Researcher: The target is an OsmC family protein from the Bacteroidota/Chlorobiota group: MAIWYQAIVSGCFMTTFTTIAEYSRLKYEELSVPATGTMSNESDKFAMTEIILRPKLVIMDENQNDKALRILEKAEEACLITRSIKTEVKLEPEVLVAVGG

The starting binder is a nanobody: QVQLQESGGGLVQSGGSLRLSCAASRNLSNLLAMGWYRQAPGNQRELVASIFNYGRTNYVDSVKGRFTISRDIAENTVYLQMNSLNPEDTAVYYCKGYFFEDDDLDSYWGKGTQVTVSS

The two are predicted to dock like this:
Amino acid sequence: MAIWYQAIVSGCFMTTFTTIAEYSRLKYEELSVPATGTMSNESDKFAMTEIILRPKLVIMDENQNDKALRILEKAEEACLITRSIKTEVKLEPEVLVAVGG
Amino acid sequence: QVQLQESGGGLVQSGGSLRLSCAASRNLSNLLAMGWYRQAPGNQRELVASIFNYGRTNYVDSVKGRFTISRDIAENTVYLQMNSLNPEDTAVYYCKGYFFEDDDLDSYWGKGTQVTVSS
Repeated sequence: MAIWYQAIVSGCFMTTFTTIAEYSRLKYEELSVPATGTMSNESDKFAMTEIILRPKLVIMDENQNDKALRILEKAEEACLITRSIKTEVKLEPEVLVAVGG
Repeated sequence: QVQLQESGGGLVQSGGSLRLSCAASRNLSNLLAMGWYRQAPGNQRELVASIFNYGRTNYVDSVKGRFTISRDIAENTVYLQMNSLNPEDTAVYYCKGYFFEDDDLDSYWGKGTQVTVSS
């Protein structure tokens, strides 16, 4: 189940990625950005300590694989909402090439 | 290939206002996002406010309602209007911009400007 932070972080990442991909002329068929959060129970307080973004990006041209990975990393970096919260955000991307075009 | 220069810092009494400017050496039409960060002695640099080219702005809770980020494309400048300042706002303020260059996204830091708020 997604929570408020996870939805906000995934939405920011997706919008930022779309903008960068458009400027960089990366052709892709689809992007999904599942997110998982980790809670910690330290000192009798629950806090979300980590969010992992696992984007699954389907690109049209296998020759753009390195570019796609670079854009995914830039999107996480440039999503400045993640820099305004104390929760650590990590990125675990997967890039696939569309089959059968 | 982009230089960022902050200005507008200085000494101000508690309750006062300052407007910081971050002037870019290149056209802001290539800007994806700009963030204002601050660093007080002994602390890590923290984001204060951000603005995206698609209109979204964000603020940390401690400055919400007091600070406003904006941009002026004609002047190639991003501003941070800081109202109702208090001593806890004392820090070196930096801008960091993300610019599209040659089909890629690069980021640049400014040199920083000191803001000191006296009680």

Where do they meet?

Modeller: On a largely helical surface. The nanobody's CDR2 and framework lie against the target's A78–S84 stretch, while CDR3 reaches the target's I20, Y23, R25, R70, K74 and E77. Numbering is sequential along each chain, with no antibody scheme. Every structure and binding effect here is computed, not measured.

Researcher: What happens with the binder substitutions G35Q, F52Y and Y54H?

Modeller: The variant comes out behind in the prediction, with no reliable pose. In CDR2, F52 originally rests on the target's A78, C79 and L80, and Y54 hydrogen-bonds to T16. The added hydroxyl or shorter histidine may fit poorly, as may glutamine replacing CDR1's tiny G35.

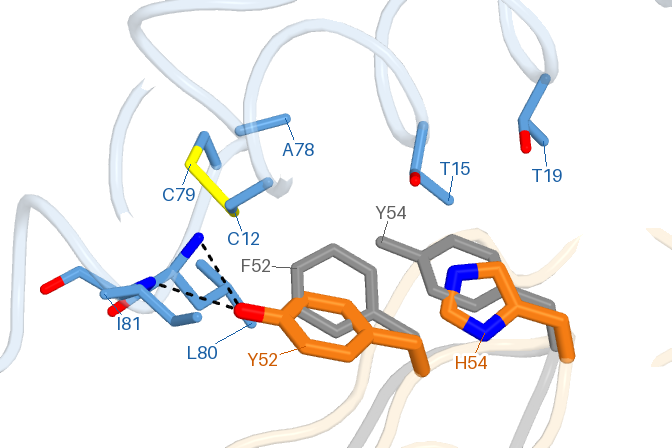
F52Y and Y54H near target T15, A78, C79 and L80, with old side chains gray, new ones orange and target residues blue. Throughout, dashed lines are the polar contacts of just the one model drawn; the discussion ignores those that don't recur across predictions.

Researcher: And N58Y, D103Y and L105Y?

Modeller: Far behind, and the model cannot place it confidently. Three bulky rings replace N58 on the target's I81, D103 in its salt bridge with R25, and L105 against I20 and K74. Their effects cannot be separated.

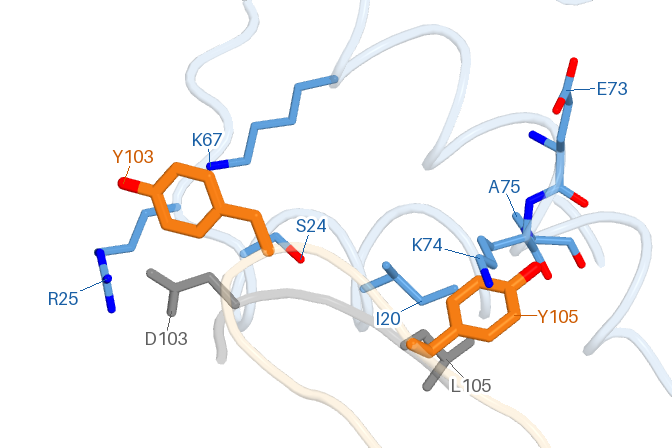
D103Y and L105Y, laid onto the earlier pose, near target I20, R25 and K74.

Researcher: What about F100Y with L105F?

Modeller: This too falls far behind, without a dependable pose. Both CDR3 residues start against the target's I20, with F100 also meeting T19 and Y23. That partly nonpolar patch may lack room for a hydroxyl or a second ring.

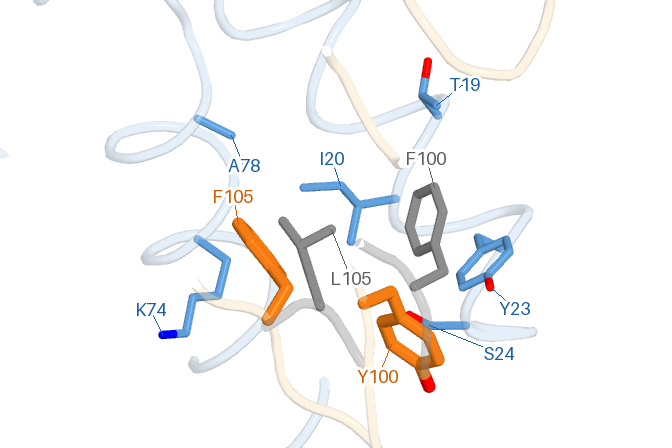
F100Y and L105F beside target T19, I20, Y23 and K74.

Researcher: How do M34K and N53Y fare?

Modeller: The prediction puts them far behind and settles on no pose. M34 only grazes the target's L80, and N53 its T19, so lost contacts explain little. Position 34 usually points into a nanobody's core, where lysine's charge could be costly.

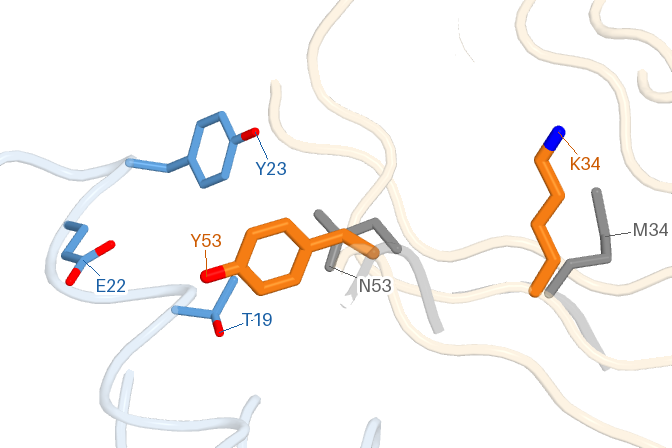
N53Y and M34K with target T19, E22 and Y23.

Researcher: Next, A33V and L105V?

Modeller: The pair comes out ahead and becomes the working design. In CDR1, A33 scarcely reaches the target's L80, whereas valine packs against both A78 and L80, plausibly filling a gap. V105 keeps leucine's contact with the target's I20 and backbone hydrogen bond to K74, but loses the packing on K74. Binder D103 also loses its salt bridge.

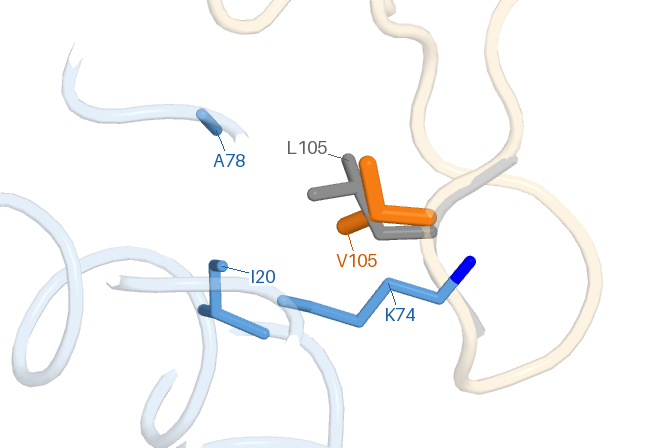
L105V beside target I20, K74 and A78.

Researcher: From there, K96Y, Y98L and D103Y?

Modeller: They land far behind, with no trustworthy pose. K96 and D103 make little contact in the working design, while Y98 covers the target's E77, A78 and L80. Trimming that ring while adding two others may unsettle CDR3.

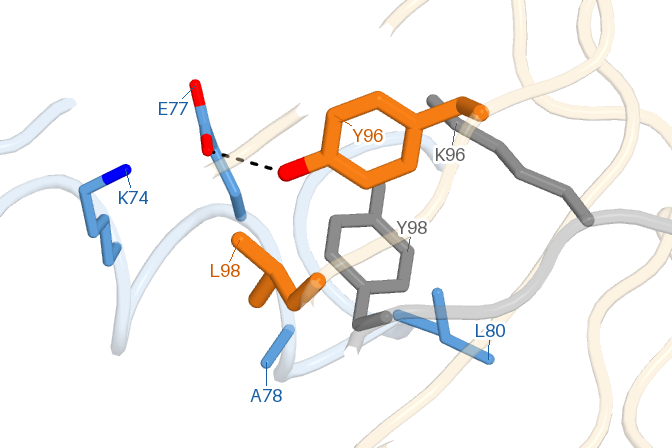
Y98L and K96Y near target E77, A78 and L80.

Researcher: What of G35S, F52M and V105A?

Modeller: This variant comes out behind, its placement uncertain. Alanine offers less surface than V105 presents to the target's I20, and flexible methionine replaces the ring on C79. Serine also adds bulk near the target's L80. Any of these could matter.

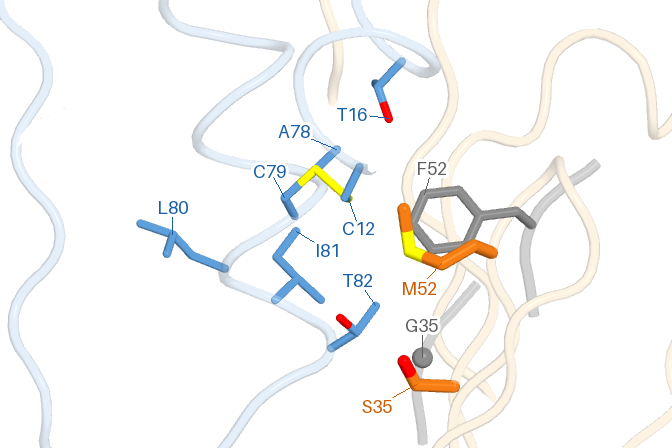
G35S and F52M near target C79, L80 and I81.

Researcher: And F52N with Y98L and D103Y?

Modeller: It comes out ahead, and all three carry forward. The pose shifts. N52 gives up the target's C79 and just brushes T82, L98 holds E77 and A78 but leaves L80, and Y103 packs and hydrogen-bonds with R25 while its backbone bonds to S24. Binder V33 trades L80 for I81 and T82. The same two CDR3 substitutions fall far behind alongside K96Y, so context matters; perhaps shrinking residue 52 permits the new seating.

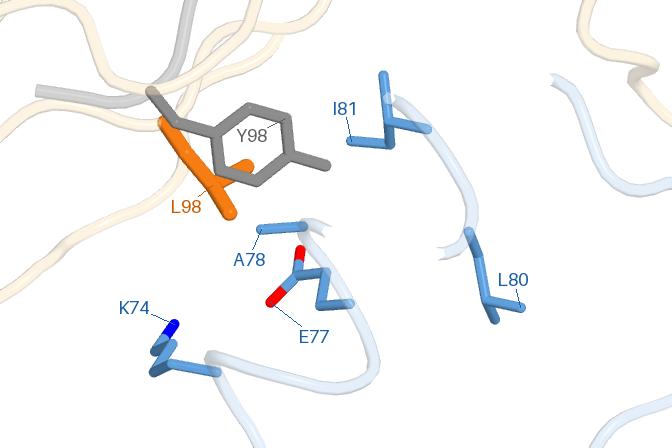
Y98L beside target E77, A78, L80 and I81.

Researcher: How about N52Q, D102Q and V105L?

Modeller: The prediction places it behind. Q52 gains packing on the target's T82, but Q102 loses aspartate's backbone hydrogen bond to Y23. Leucine moves position 105's backbone bond from the target's R70, its partner since the shift, to K74. Binder L32, V33 and D104 each lose a contact, suggesting that longer side chains disturb the fit.

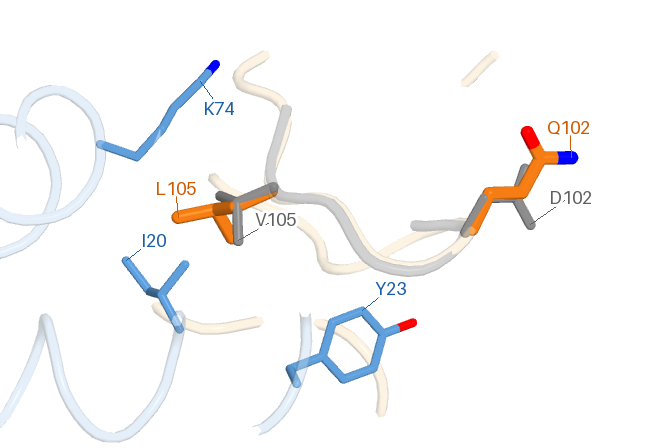
V105L and D102Q with target I20, Y23 and K74.

Researcher: What do M34L, N53Y and K96Y give?

Modeller: A variant that comes out ahead, making it the working design. Y53 packs against the target's T19, where asparagine has no lasting contact, and neighbouring Y54 gains a hydrogen bond to T19. Y96 exchanges lysine's salt bridge with the target's E77 for a hydrogen bond, still leaning on I81. L34, like methionine, hardly touches. The gains at T19 may outweigh a few contacts lost elsewhere. Both tyrosines appear in earlier variants that trail, so those results cannot rule them out.

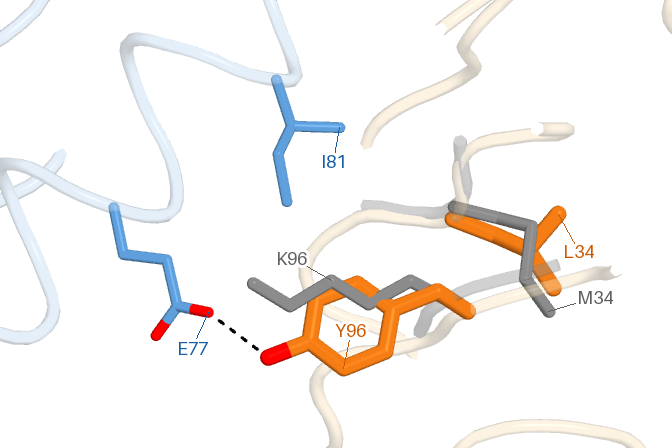
K96Y and M34L near target E77 and I81.

Researcher: Then N52K, L98E and E101D?

Modeller: Far behind, with no convincing pose. Glutamate would put a negative charge where L98 meets the target's acidic E77 and nonpolar A78, a likely mismatch. Lysine is also much longer than N52, which rests on the target's T82. E101 has little contact to lose.

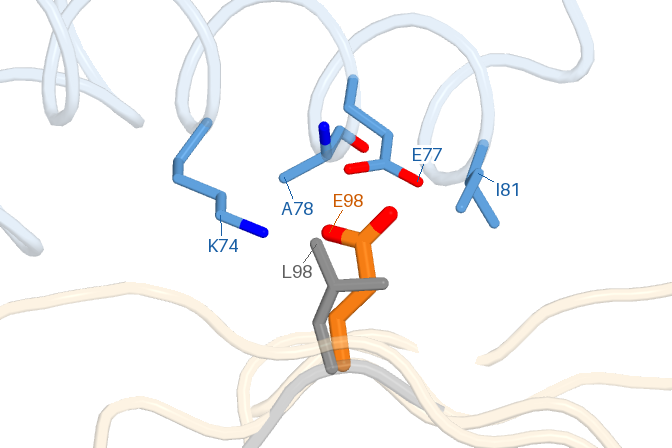
L98E, laid onto the earlier pose, near target E77 and A78.

Researcher: What about L34M, Y96K and L98F?

Modeller: Together they drop far behind. Position 34 stays marginal, but K96 loses tyrosine's hydrogen bond to the target's E77 and most of its hold on I81. F98 keeps E77 and A78 and adds I81, while binder V105 stops packing on K74. Evidently the ring's extra reach does not rescue this combination.

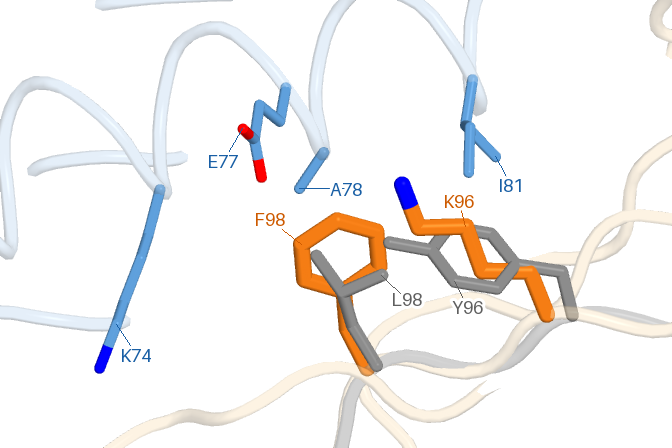
L98F and Y96K beside target E77, A78 and I81.

Researcher: And L34A, N58Q and V105E?

Modeller: That set comes out far behind and yields no firm pose. Glutamate brings charge to where V105 meets the target's hydrophobic I20. Glutamine lengthens a side chain already against the target's R83 and S84, and alanine could leave a cavity in the nanobody's core.

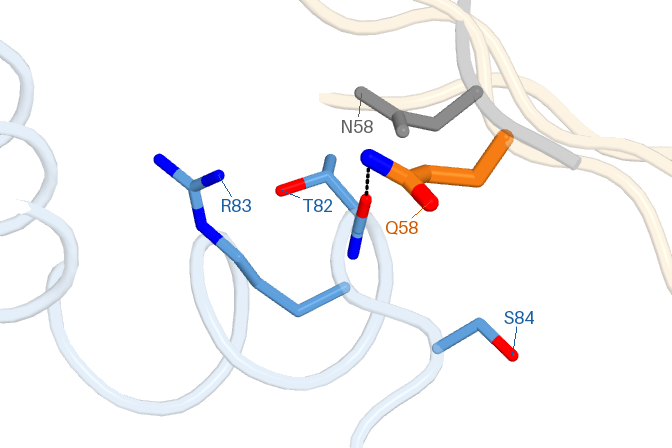
N58Q beside target T82, R83 and S84.

Researcher: How do G35F, R56D and N58K do?

Modeller: The prediction leaves them far behind, in a shifted pose. R56 sits on the target's R83 despite their like charges, yet D56 forms no salt bridge, or any stable contact. K58 moves from R83 and S84 to I81. F35 reaches the target's A78 and L80, while binder V33 and S50 lose contacts with I81. The ring may lever the nanobody out of position.

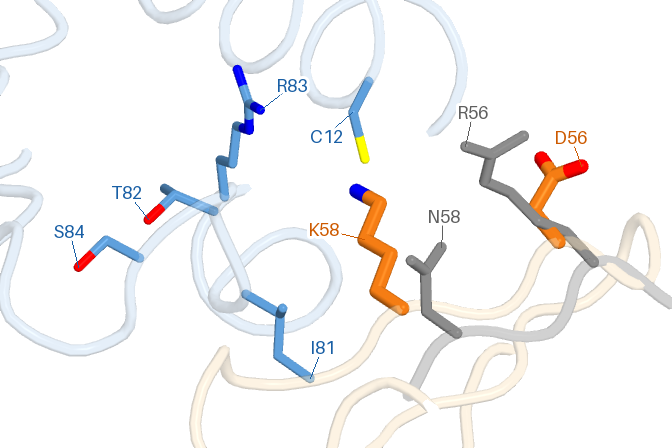
N58K and R56D near target I81, R83 and S84.

Researcher: What about G35E, N58D and L98I?

Modeller: Again far behind, with the pose unresolved. Glutamate adds bulk and charge where G35 skims the target's nonpolar I81. Aspartate might seem suited to the target's R83, and isoleucine only rebranches the leucine on E77 and A78, but neither is tested alone.

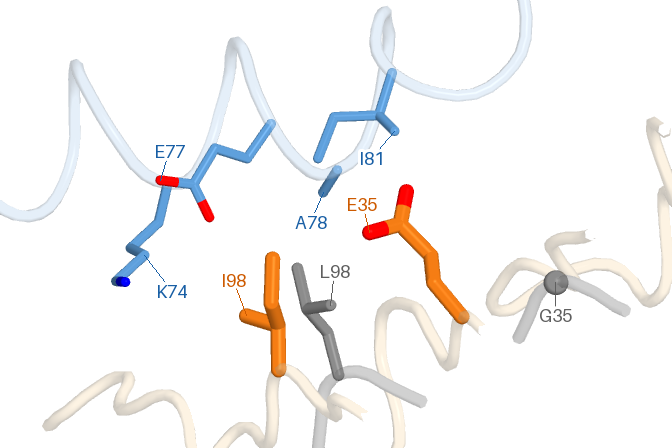
L98I and G35E near target E77, A78 and I81.

Researcher: And L98F, Y103D and V105L?

Modeller: These finish far behind, lacking a credible pose. Aspartate removes the ring lying on the target's R25, although it could pair with that charge. The other two enlarge side chains already fitted against the target's A78 and I20, possibly crowding CDR3.

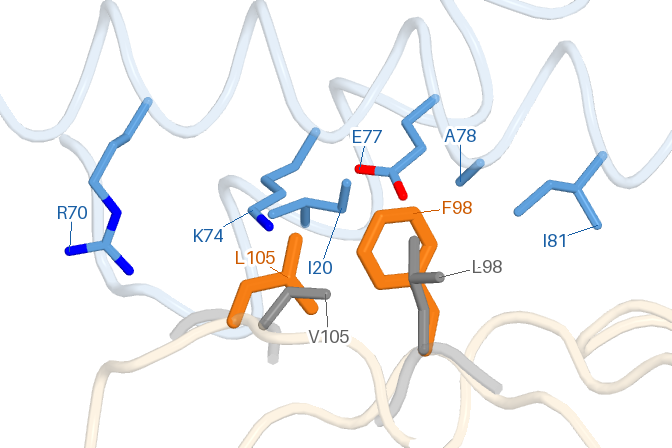
L98F and V105L with target I20, K74, E77 and A78.

Researcher: What happens with L98K and D106E?

Modeller: The variant comes out far behind, and no pose is well supported. Lysine could in principle pair with the target's E77, but replaces leucine's nonpolar cover on A78. Glutamate keeps D106's charge, though its length may spoil the salt bridge to the target's R70.

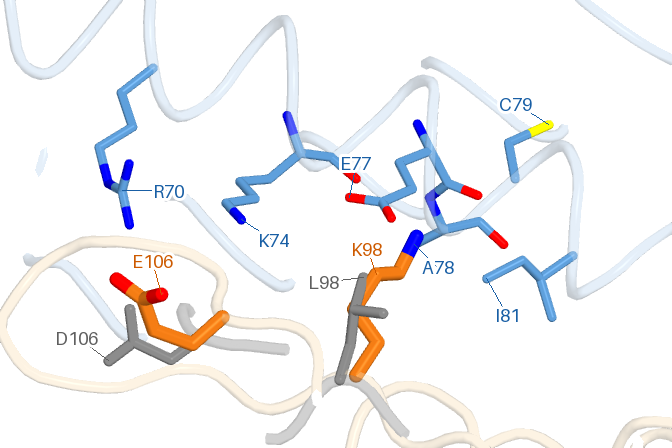
L98K and D106E, laid onto the earlier pose, near target R70, E77 and A78.

Researcher: How about L32V, Y96K and D106N?

Modeller: Far behind in the prediction, even though K96 forms a salt bridge with the target's E77 and keeps I81. Shorter V32 in CDR1 loses the target's I20 and nearly leaves A78, and neutral N106 loses the salt bridge to R70. Those losses probably contribute.

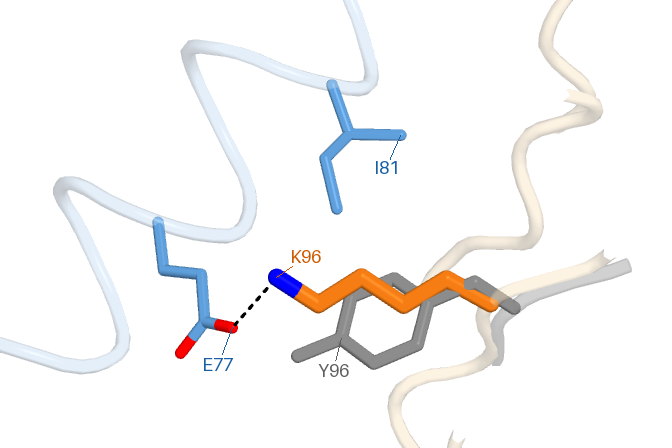
Y96K beside target E77 and I81.

Researcher: And E101A with D104S?

Modeller: This pair comes out behind. Position 101 only brushes the target's Y23 either way. D104 packs against the target's R70 and pairs with its charge, whereas serine merely grazes Y23 and S24, making that lost salt bridge the likelier cause.

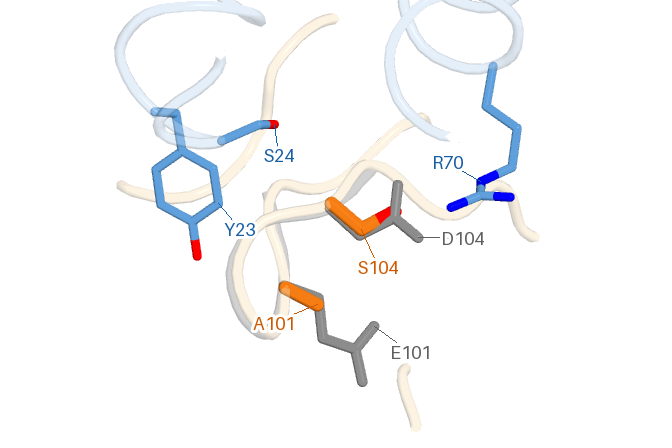
D104S and E101A near target Y23, S24 and R70.

Researcher: Which design is best overall?

Modeller: The working design carrying A33V, M34L, F52N, N53Y, K96Y, Y98L, D103Y and L105V. It comes out far ahead of the start in the prediction, with a confidently modelled interface.

Its sequence is: QVQLQESGGGLVQSGGSLRLSCAASRNLSNLLVLGWYRQAPGNQRELVASINYYGRTNYVDSVKGRFTISRDIAENTVYLQMNSLNPEDTAVYYCYGLFFEDYDVDSYWGKGTQVTVSS

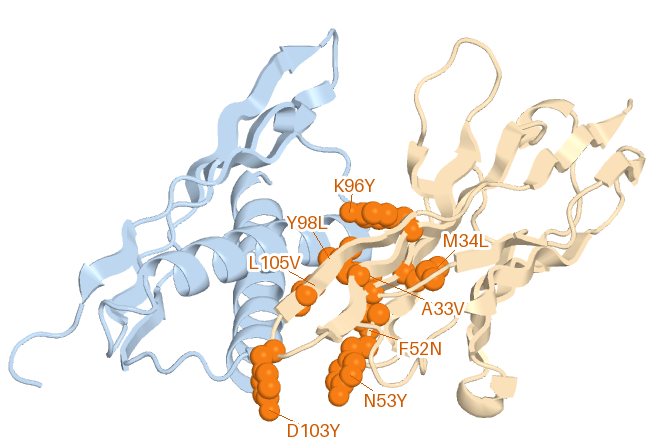
The final complex, with the target pale blue, the binder pale orange and side chains that differ from the start as orange spheres.

Researcher: So what does this target want from a binder?

Modeller: The predictions favor closely fitted nonpolar side chains over the target's I20, A78 and I81: binder L32, V33, L98 and V105, with F100 across T19, I20 and Y23. Around these they favor tyrosines, at 53 and 54 for the target's T19, 96 for E77 and I81, and 103 for R25. Aspartates at 104 and 106 complement the target's R70, while small polar S50, N52 and N58 line its I81–S84 stretch.

They disfavor variants that add a side chain at binder position 35, charge at 98 or 105, or extra bulk at 105, and those that remove the acids facing R70. A possible salt bridge is not enough reason for a substitution. Because substitutions always come in groups, these are inferred preferences that may change with the pose.